A binder for this site on the Holliday junction resolvase RuvC, from Bacillales, faces a surface where aromatic and aliphatic side chains lie among charged and polar ones. Covering nonpolar surface releases water favorably, but covering a polar group takes away water that it needs. The problem is to balance the two with a 63-residue minibinder. Every structure and binding outcome here is computed, and nothing is measured.

Target sequence: MRRYIGIDPSTLAGLVELDQDGNVIQAFELQAPKVEEVGLPAELERINWIVEKLEESIFGAGNWGDSINIAIETFAYGAKGKFVAQMYGIGWMLRDALPEYIDVTPTELKKFASGKGTMKKDSLSVEIFKRWGFEHKSDNVRDAYVLAQIARAMHEPVKLTSFQQEIIDALKNPGKPKLRKGKKERVG

Starting binder: MSRFDFDEFDRDRRNGPRDFEDFLEDLLDFIAALFASDASDEEKEFALALLERFLKRNGVIPR

Structure prediction before any mutation:
């Protein structure tokens, strides 16, 4: 059995799994438990719990011999303080726990679903429903669904639009120079 | 004030690391980029705690 998993790593983590035919096997949002303790050990415990639960959903019930293909949304940025640090921590802990994965940017995710790299949440939800008939109340689950479809499109003979094929081609041939890319100055 | 372009960084890591040394190199590059950015002291402090955790778990430094 070939398994395709999309993960939106956050304190409200989204996970969707598809089989090779694109049927939804599981779809959920996982909320980090609230802890009263403050400090780095308590924060690390909380995010470790999230990563452990995601691992259990991926590997806890699988058959040996299954192929597992995972797409993870890239690190979120923009928020500040300890909440942002927790998101980075979840992202790195998850990547340490997984044997293999691909990183997908928010721009690539939106373009794969809609043909546009920028889009409001409500509009993206409509595009996901129009394209796949998938709906869910959680943004994070909807994002995870698109990620799972990207993982599937990397490995299955899925009929793709030209903009989807562009994304898949780019993912199969990742960027080269680590040191060079044009930057846009931003007020943070 | 400019911020680090995480999309460019993540693109360099699209296929996961082959072993712990590759993972550690990517993590150190991320931390270096974070320290060069306008990230808060709290974000930087958490990133160092995360690094220490990985080094301890992988036997690079003692517990």

How does predicted binding shift, if at all, with the binder substitution S2V?

Result: It doesn't shift appreciably. Ser2 lies in the binder's opening loop and has no lasting contact with the target. The valine candidate cannot be placed reliably, so its contacts are uncertain. The starting design remains the parent, the design on which each new candidate is built.

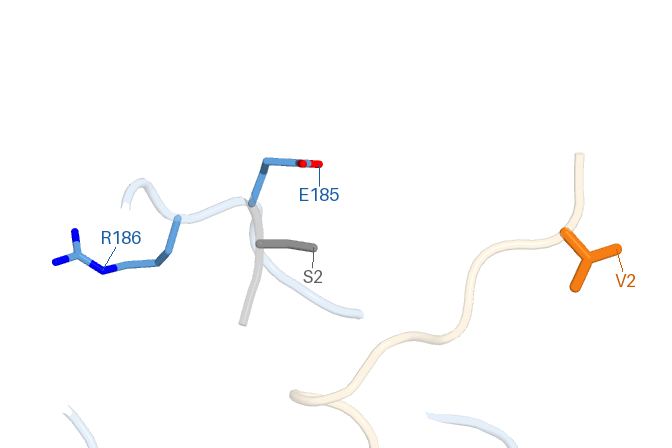
S2V is laid onto the parent's pose, with the old side chain gray, the new one orange, and target residues Glu185 and Arg186 blue. Dashes in these pictures mark polar contacts in a single prediction; the description keeps to bonds found in a majority of the models.

Relative to the parent, is the R53F candidate predicted to be a tighter or a looser binder?

Result: Much tighter, and it becomes the parent. In binder helix 3, Arg53 hydrogen-bonds to target Asn48 and rests against Met93. Phe53 gives up the hydrogen bond but touches both residues and reaches target Leu44, so a ring probably suits this largely nonpolar patch better than a charge does. Elsewhere, binder Arg11 gains a salt bridge to target Glu108 and binder Leu34 meets target Tyr88, while a backbone hydrogen bond to target Tyr101 is lost.

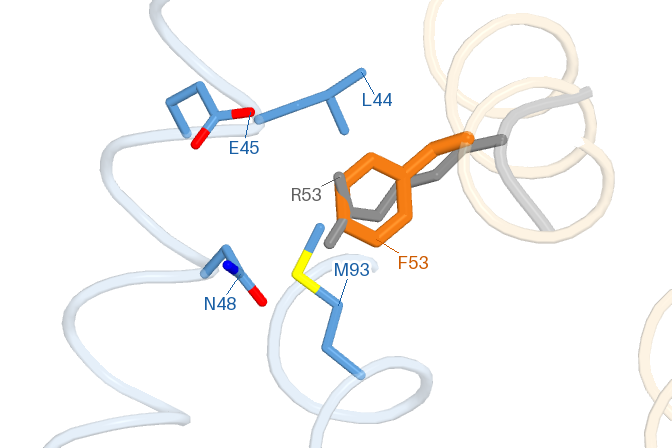
R53F is shown with target Leu44, Glu45, Asn48 and Met93.

Is L50F expected to leave the target bound more firmly than the parent does?

Result: No, less firmly. Leu50, in binder helix 3, fits against target Leu44, Tyr88, Gly89 and Trp92. Phenylalanine adds target Ile47 and Met93 but leaves Tyr88, and binder helix 1 loses contact with target Phe75 and Thr105. The larger ring may disturb how the binder sits, so leucine stays.

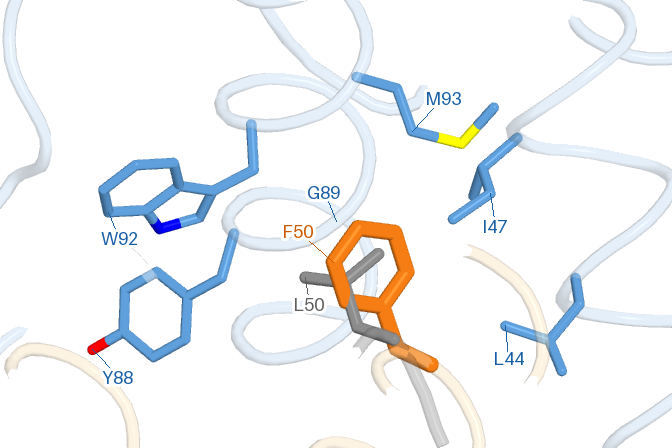
L50F is shown with target Leu44, Ile47, Tyr88, Gly89, Trp92 and Met93.

Is F23R worth making in the binder?

Result: Probably not; binding is predicted to fall sharply. Phe23, in binder helix 2, lies against target Trp92, Arg95 and Asp96. Arginine forms a salt bridge with Asp96 but loses Arg95, and the binder moves. The new charge pair apparently cannot replace the ring's packing, and Phe23 is kept.

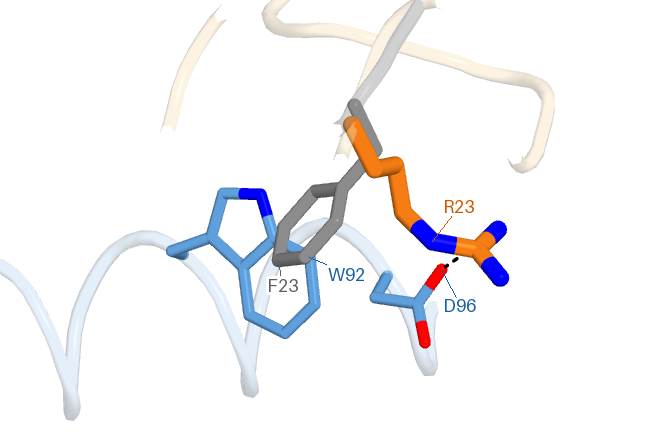
F23R is shown with target Trp92 and Asp96, the parent laid onto the new pose.

Does F53T enhance predicted binding to the target?

Result: No, it greatly reduces it. The parent's Phe53 spans target Leu44, Asn48 and Met93, whereas the threonine candidate has no dependable placement. A short, polar side chain plausibly cannot cover that patch, though there are no trustworthy contacts to confirm this. The parent stands.

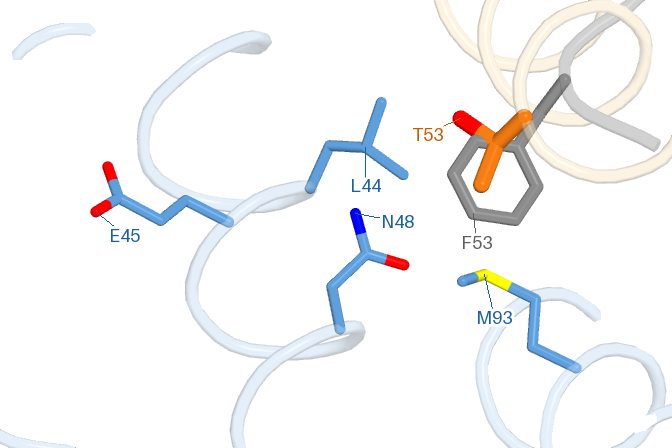
F53T is shown with target Leu44, Glu45, Asn48 and Met93.

Does N15H make this a weaker binder?

Result: No, it is predicted to be a stronger one, and His15 is carried forward. In the loop after binder helix 1, Asn15 only grazes target Tyr101, while histidine settles against Ile102 on a target strand. That added packing may explain the gain. However, the binder also repositions and loses contacts with target Lys178 and Thr74, so the cause may not be purely local.

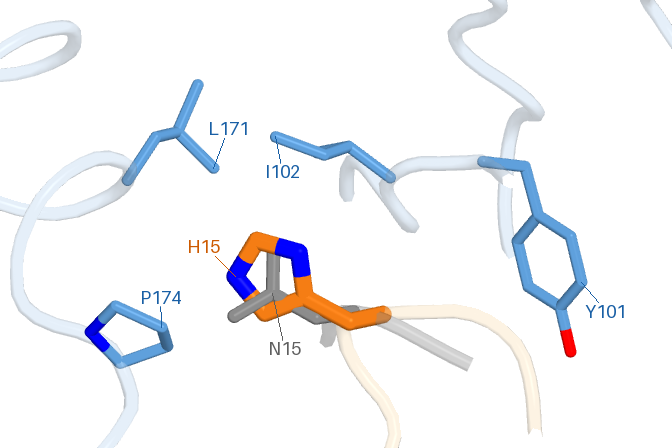
N15H is shown with target Tyr101, Ile102, Leu171 and Pro174.

Which way, if either, does modelled binding shift with N58H?

Result: It shifts upward, giving a new parent. Asn58, in binder helix 3, has no consistent partner on the target. His58 both hydrogen-bonds to target Asp96 and lies against it. Its ring can donate a hydrogen bond to a carboxylate, and it seems to extend the interface without costing other contacts.

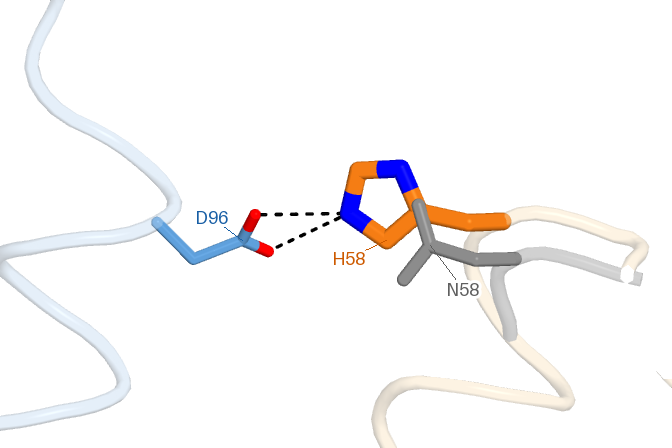
N58H is shown with target Asp96.

Compared with the parent, does the F9Y candidate bind more tightly or more loosely?

Result: Neither; predicted affinity roughly matches the parent's, and Phe9 stays. In binder helix 1, Phe9 touches target Trp92, a contact that tyrosine does not maintain. Meanwhile binder Asp12 and Phe30 pick up target Pro177 and Phe75, respectively, which may offset the loss.

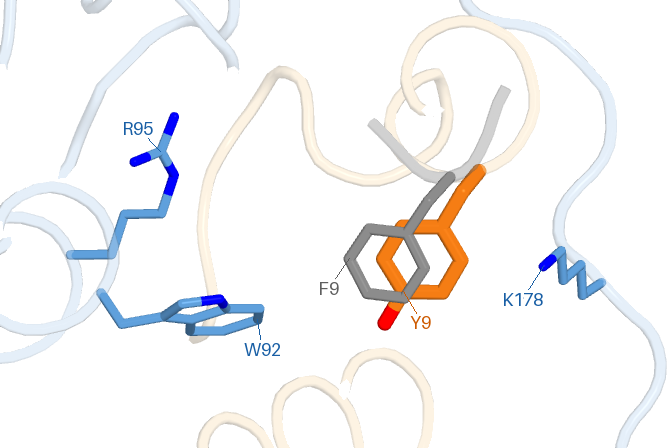
F9Y is shown with target Trp92, Arg95 and Lys178.

Would R3E leave the target held more firmly than the parent does?

Result: No, less firmly in the prediction, so Arg3 is retained. Neither residue makes a stable target contact from this spot in the binder's opening loop, and local contacts therefore do not explain the decline. The charge reversal does come with a changed pose, in which binder Phe6 leaves target Phe75.

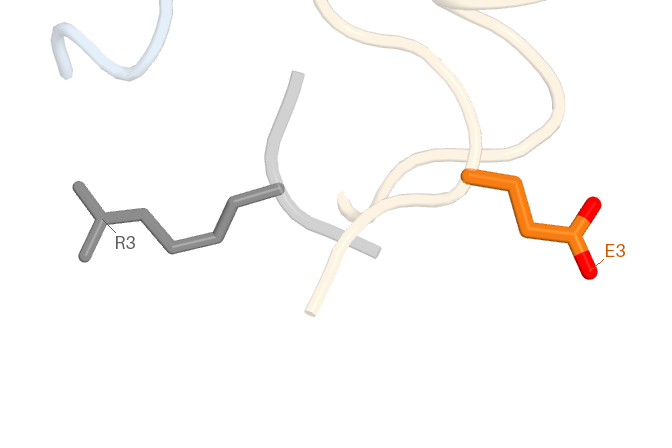
R3E is shown with the parent laid onto the new pose and no target residue near enough to draw.

Would E43Y be worthwhile?

Result: Probably not; a large drop in binding is predicted. Glu43, in binder helix 3, touches target Val84 and makes a hydrogen bond involving backbone with target Tyr88. Tyrosine lies against Val84, Ala85 and Tyr88 but lacks that bond. The binder also shifts, separating its Phe6 from target Phe75 and its Phe46 from target Ile47. Both the missing bond and the extra bulk may contribute, and Glu43 stays.

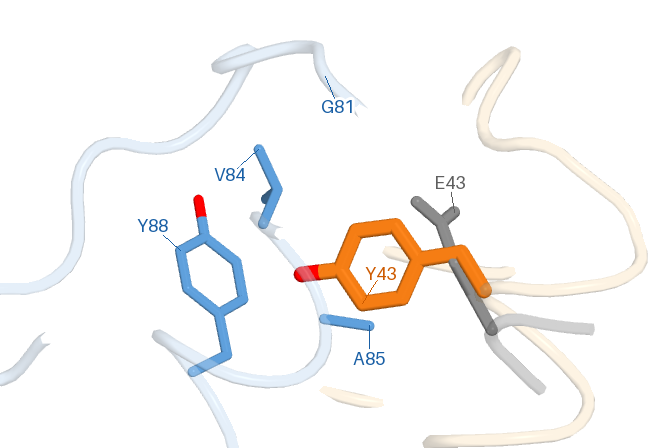
E43Y is shown with target Gly81, Val84, Ala85 and Tyr88.

Does the D10F candidate show enhanced binding?

Result: Yes, computed binding improves, and this candidate becomes the parent. Asp10, in binder helix 1, touches target Thr74 and forms a salt bridge with Arg95, but sits near the target's negatively charged Asp103. Phe10 contacts all of these and adds target Phe75 and Trp92. Relief of repulsion and new aromatic packing probably outweigh the lost salt bridge. Nearby, binder Asp5 and Phe6 gain hydrogen bonds with target Tyr77.

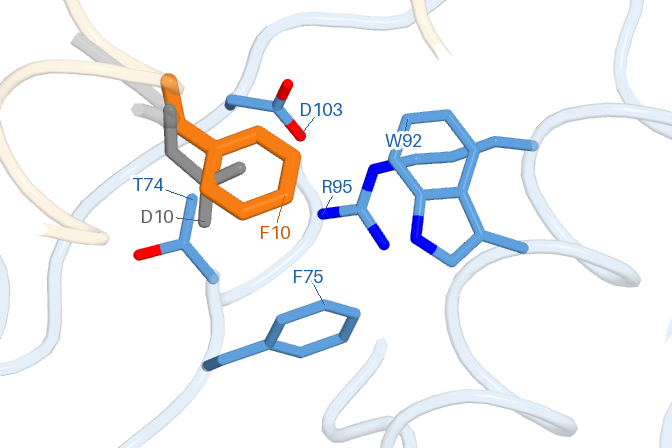
D10F is shown with target Thr74, Phe75, Trp92, Arg95 and Asp103.

Does R18W weaken the binder's predicted hold on the target?

Result: Yes, severely, so the parent is unchanged. Binder loop residue Arg18 has no persistent target contact, while tryptophan reaches target Trp92, Arg95 and Tyr101. The binder moves, however, and its Arg3 and Asp5 lose target Tyr77 as its Phe6 loses target Phe75. Accommodating the large ring seems to cost more elsewhere than it gains locally.

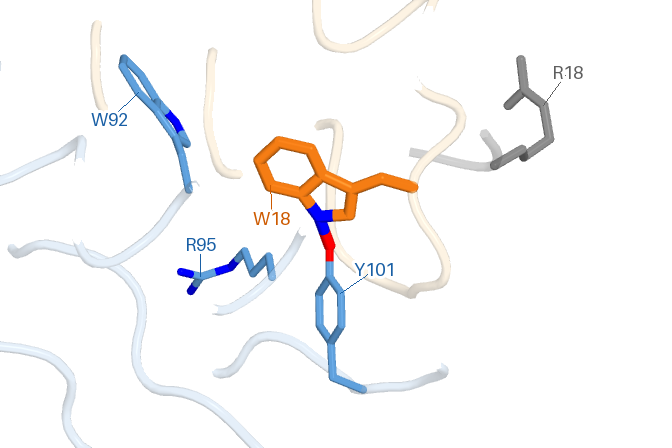
R18W is shown with target Trp92, Arg95 and Tyr101, the parent laid onto the new pose.

What shift in binding, if any, is expected from F23I?

Result: A downward one, and Phe23 again stays. Isoleucine preserves the contacts with target Arg95 and Asp96 but loses Trp92, and binder Phe6 slips off target Met87. Together with the arginine candidate, this suggests that the position needs a broad ring able to span Trp92, Arg95 and Asp96, and that being nonpolar is not enough.

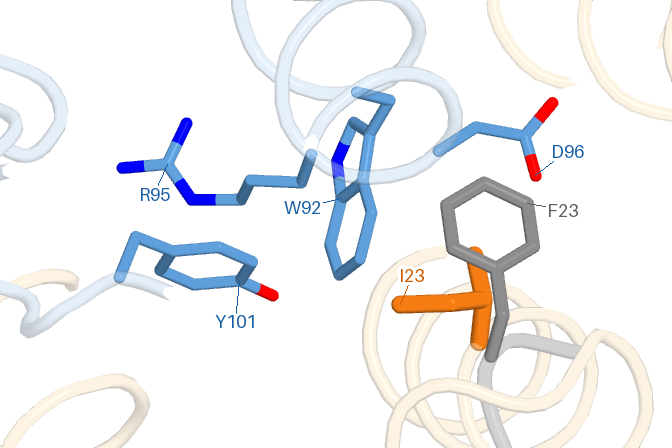
F23I is shown with target Trp92, Arg95, Asp96 and Tyr101.

Is the F6P candidate a tighter or a looser binder than the parent?

Result: Looser, as modelled, so it is set aside. In binder helix 1, Phe6 contacts target Phe75, Ala76, Tyr77, Met87 and Tyr88. Proline keeps only Phe75 and Tyr77, and the hydrogen bonds from binder positions 5 to 7 to Tyr77 disappear. Its smaller ring and constrained backbone, which lacks an amide hydrogen, could both be responsible.

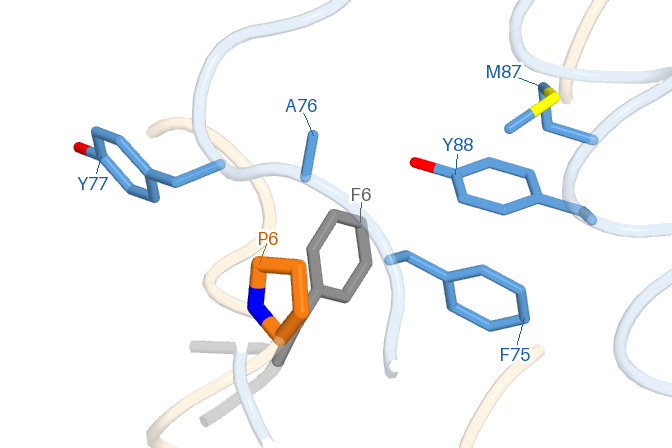
F6P is shown with target Phe75, Ala76, Tyr77, Met87 and Tyr88.

Is the target predicted to be bound more firmly after F53Y?

Result: No, about as firmly, and Phe53 is kept. Like phenylalanine, tyrosine covers target Leu44 and Met93, and it turns the contact with target Asn48 into a hydrogen bond. Arginine also makes such a bond yet fares much worse than phenylalanine, so the aromatic ring is probably what matters.

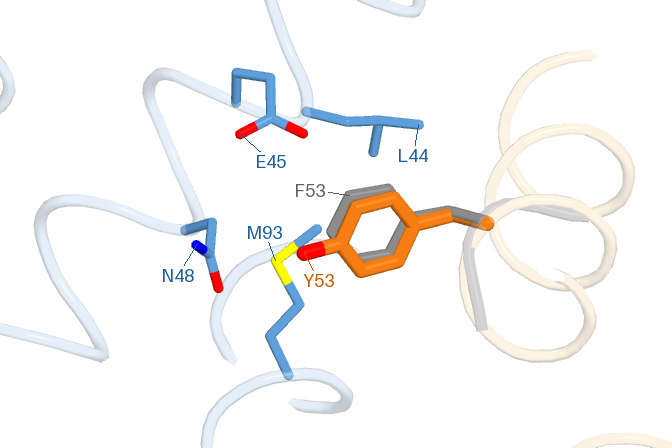
F53Y is shown with target Leu44, Glu45, Asn48 and Met93.

The best design overall carries R53F, N15H, N58H and D10F. It is predicted to bind far better than the start, and its interface is modelled with confidence.

Its sequence: MSRFDFDEFFRDRRHGPRDFEDFLEDLLDFIAALFASDASDEEKEFALALLEFFLKRHGVIPR

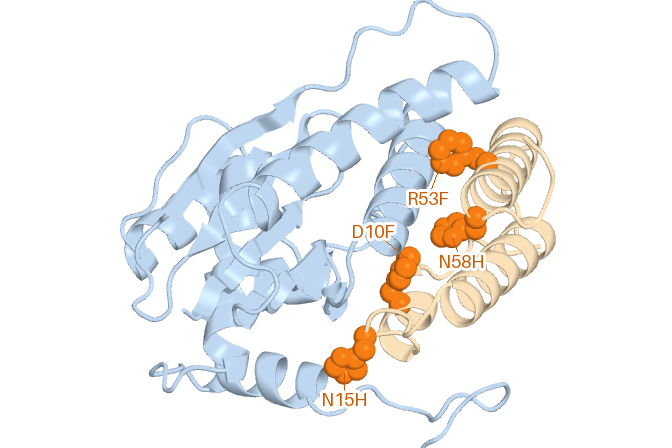
The whole final complex is shown with the target pale blue, the binder pale orange, and side chains that differ from the start as orange spheres.

The predictions favor a binder that surrounds the target helix bearing Tyr88, Trp92 and Met93 with well-fitted nonpolar side chains. On the binder, that means phenylalanine at positions 6, 10 and 23, phenylalanine or tyrosine at 53, and leucine rather than phenylalanine at 50. Binder Phe30, Phe46 and Phe54 also line this surface, and binder Arg14 engages target Asp103 and Glu108, although no substitution tests them.

Around that core, the predictions favor histidine at binder position 15 against target Ile102, histidine at 58 bonded to target Asp96, and glutamate at 43 beside target Tyr88. They disfavor an acid at binder position 10 near target Asp103, glutamate at 3, proline at 6, and the nonaromatic residues tried at 23 and 53. They also count against large rings at 18 and 43, where new local contacts come with a displaced binder.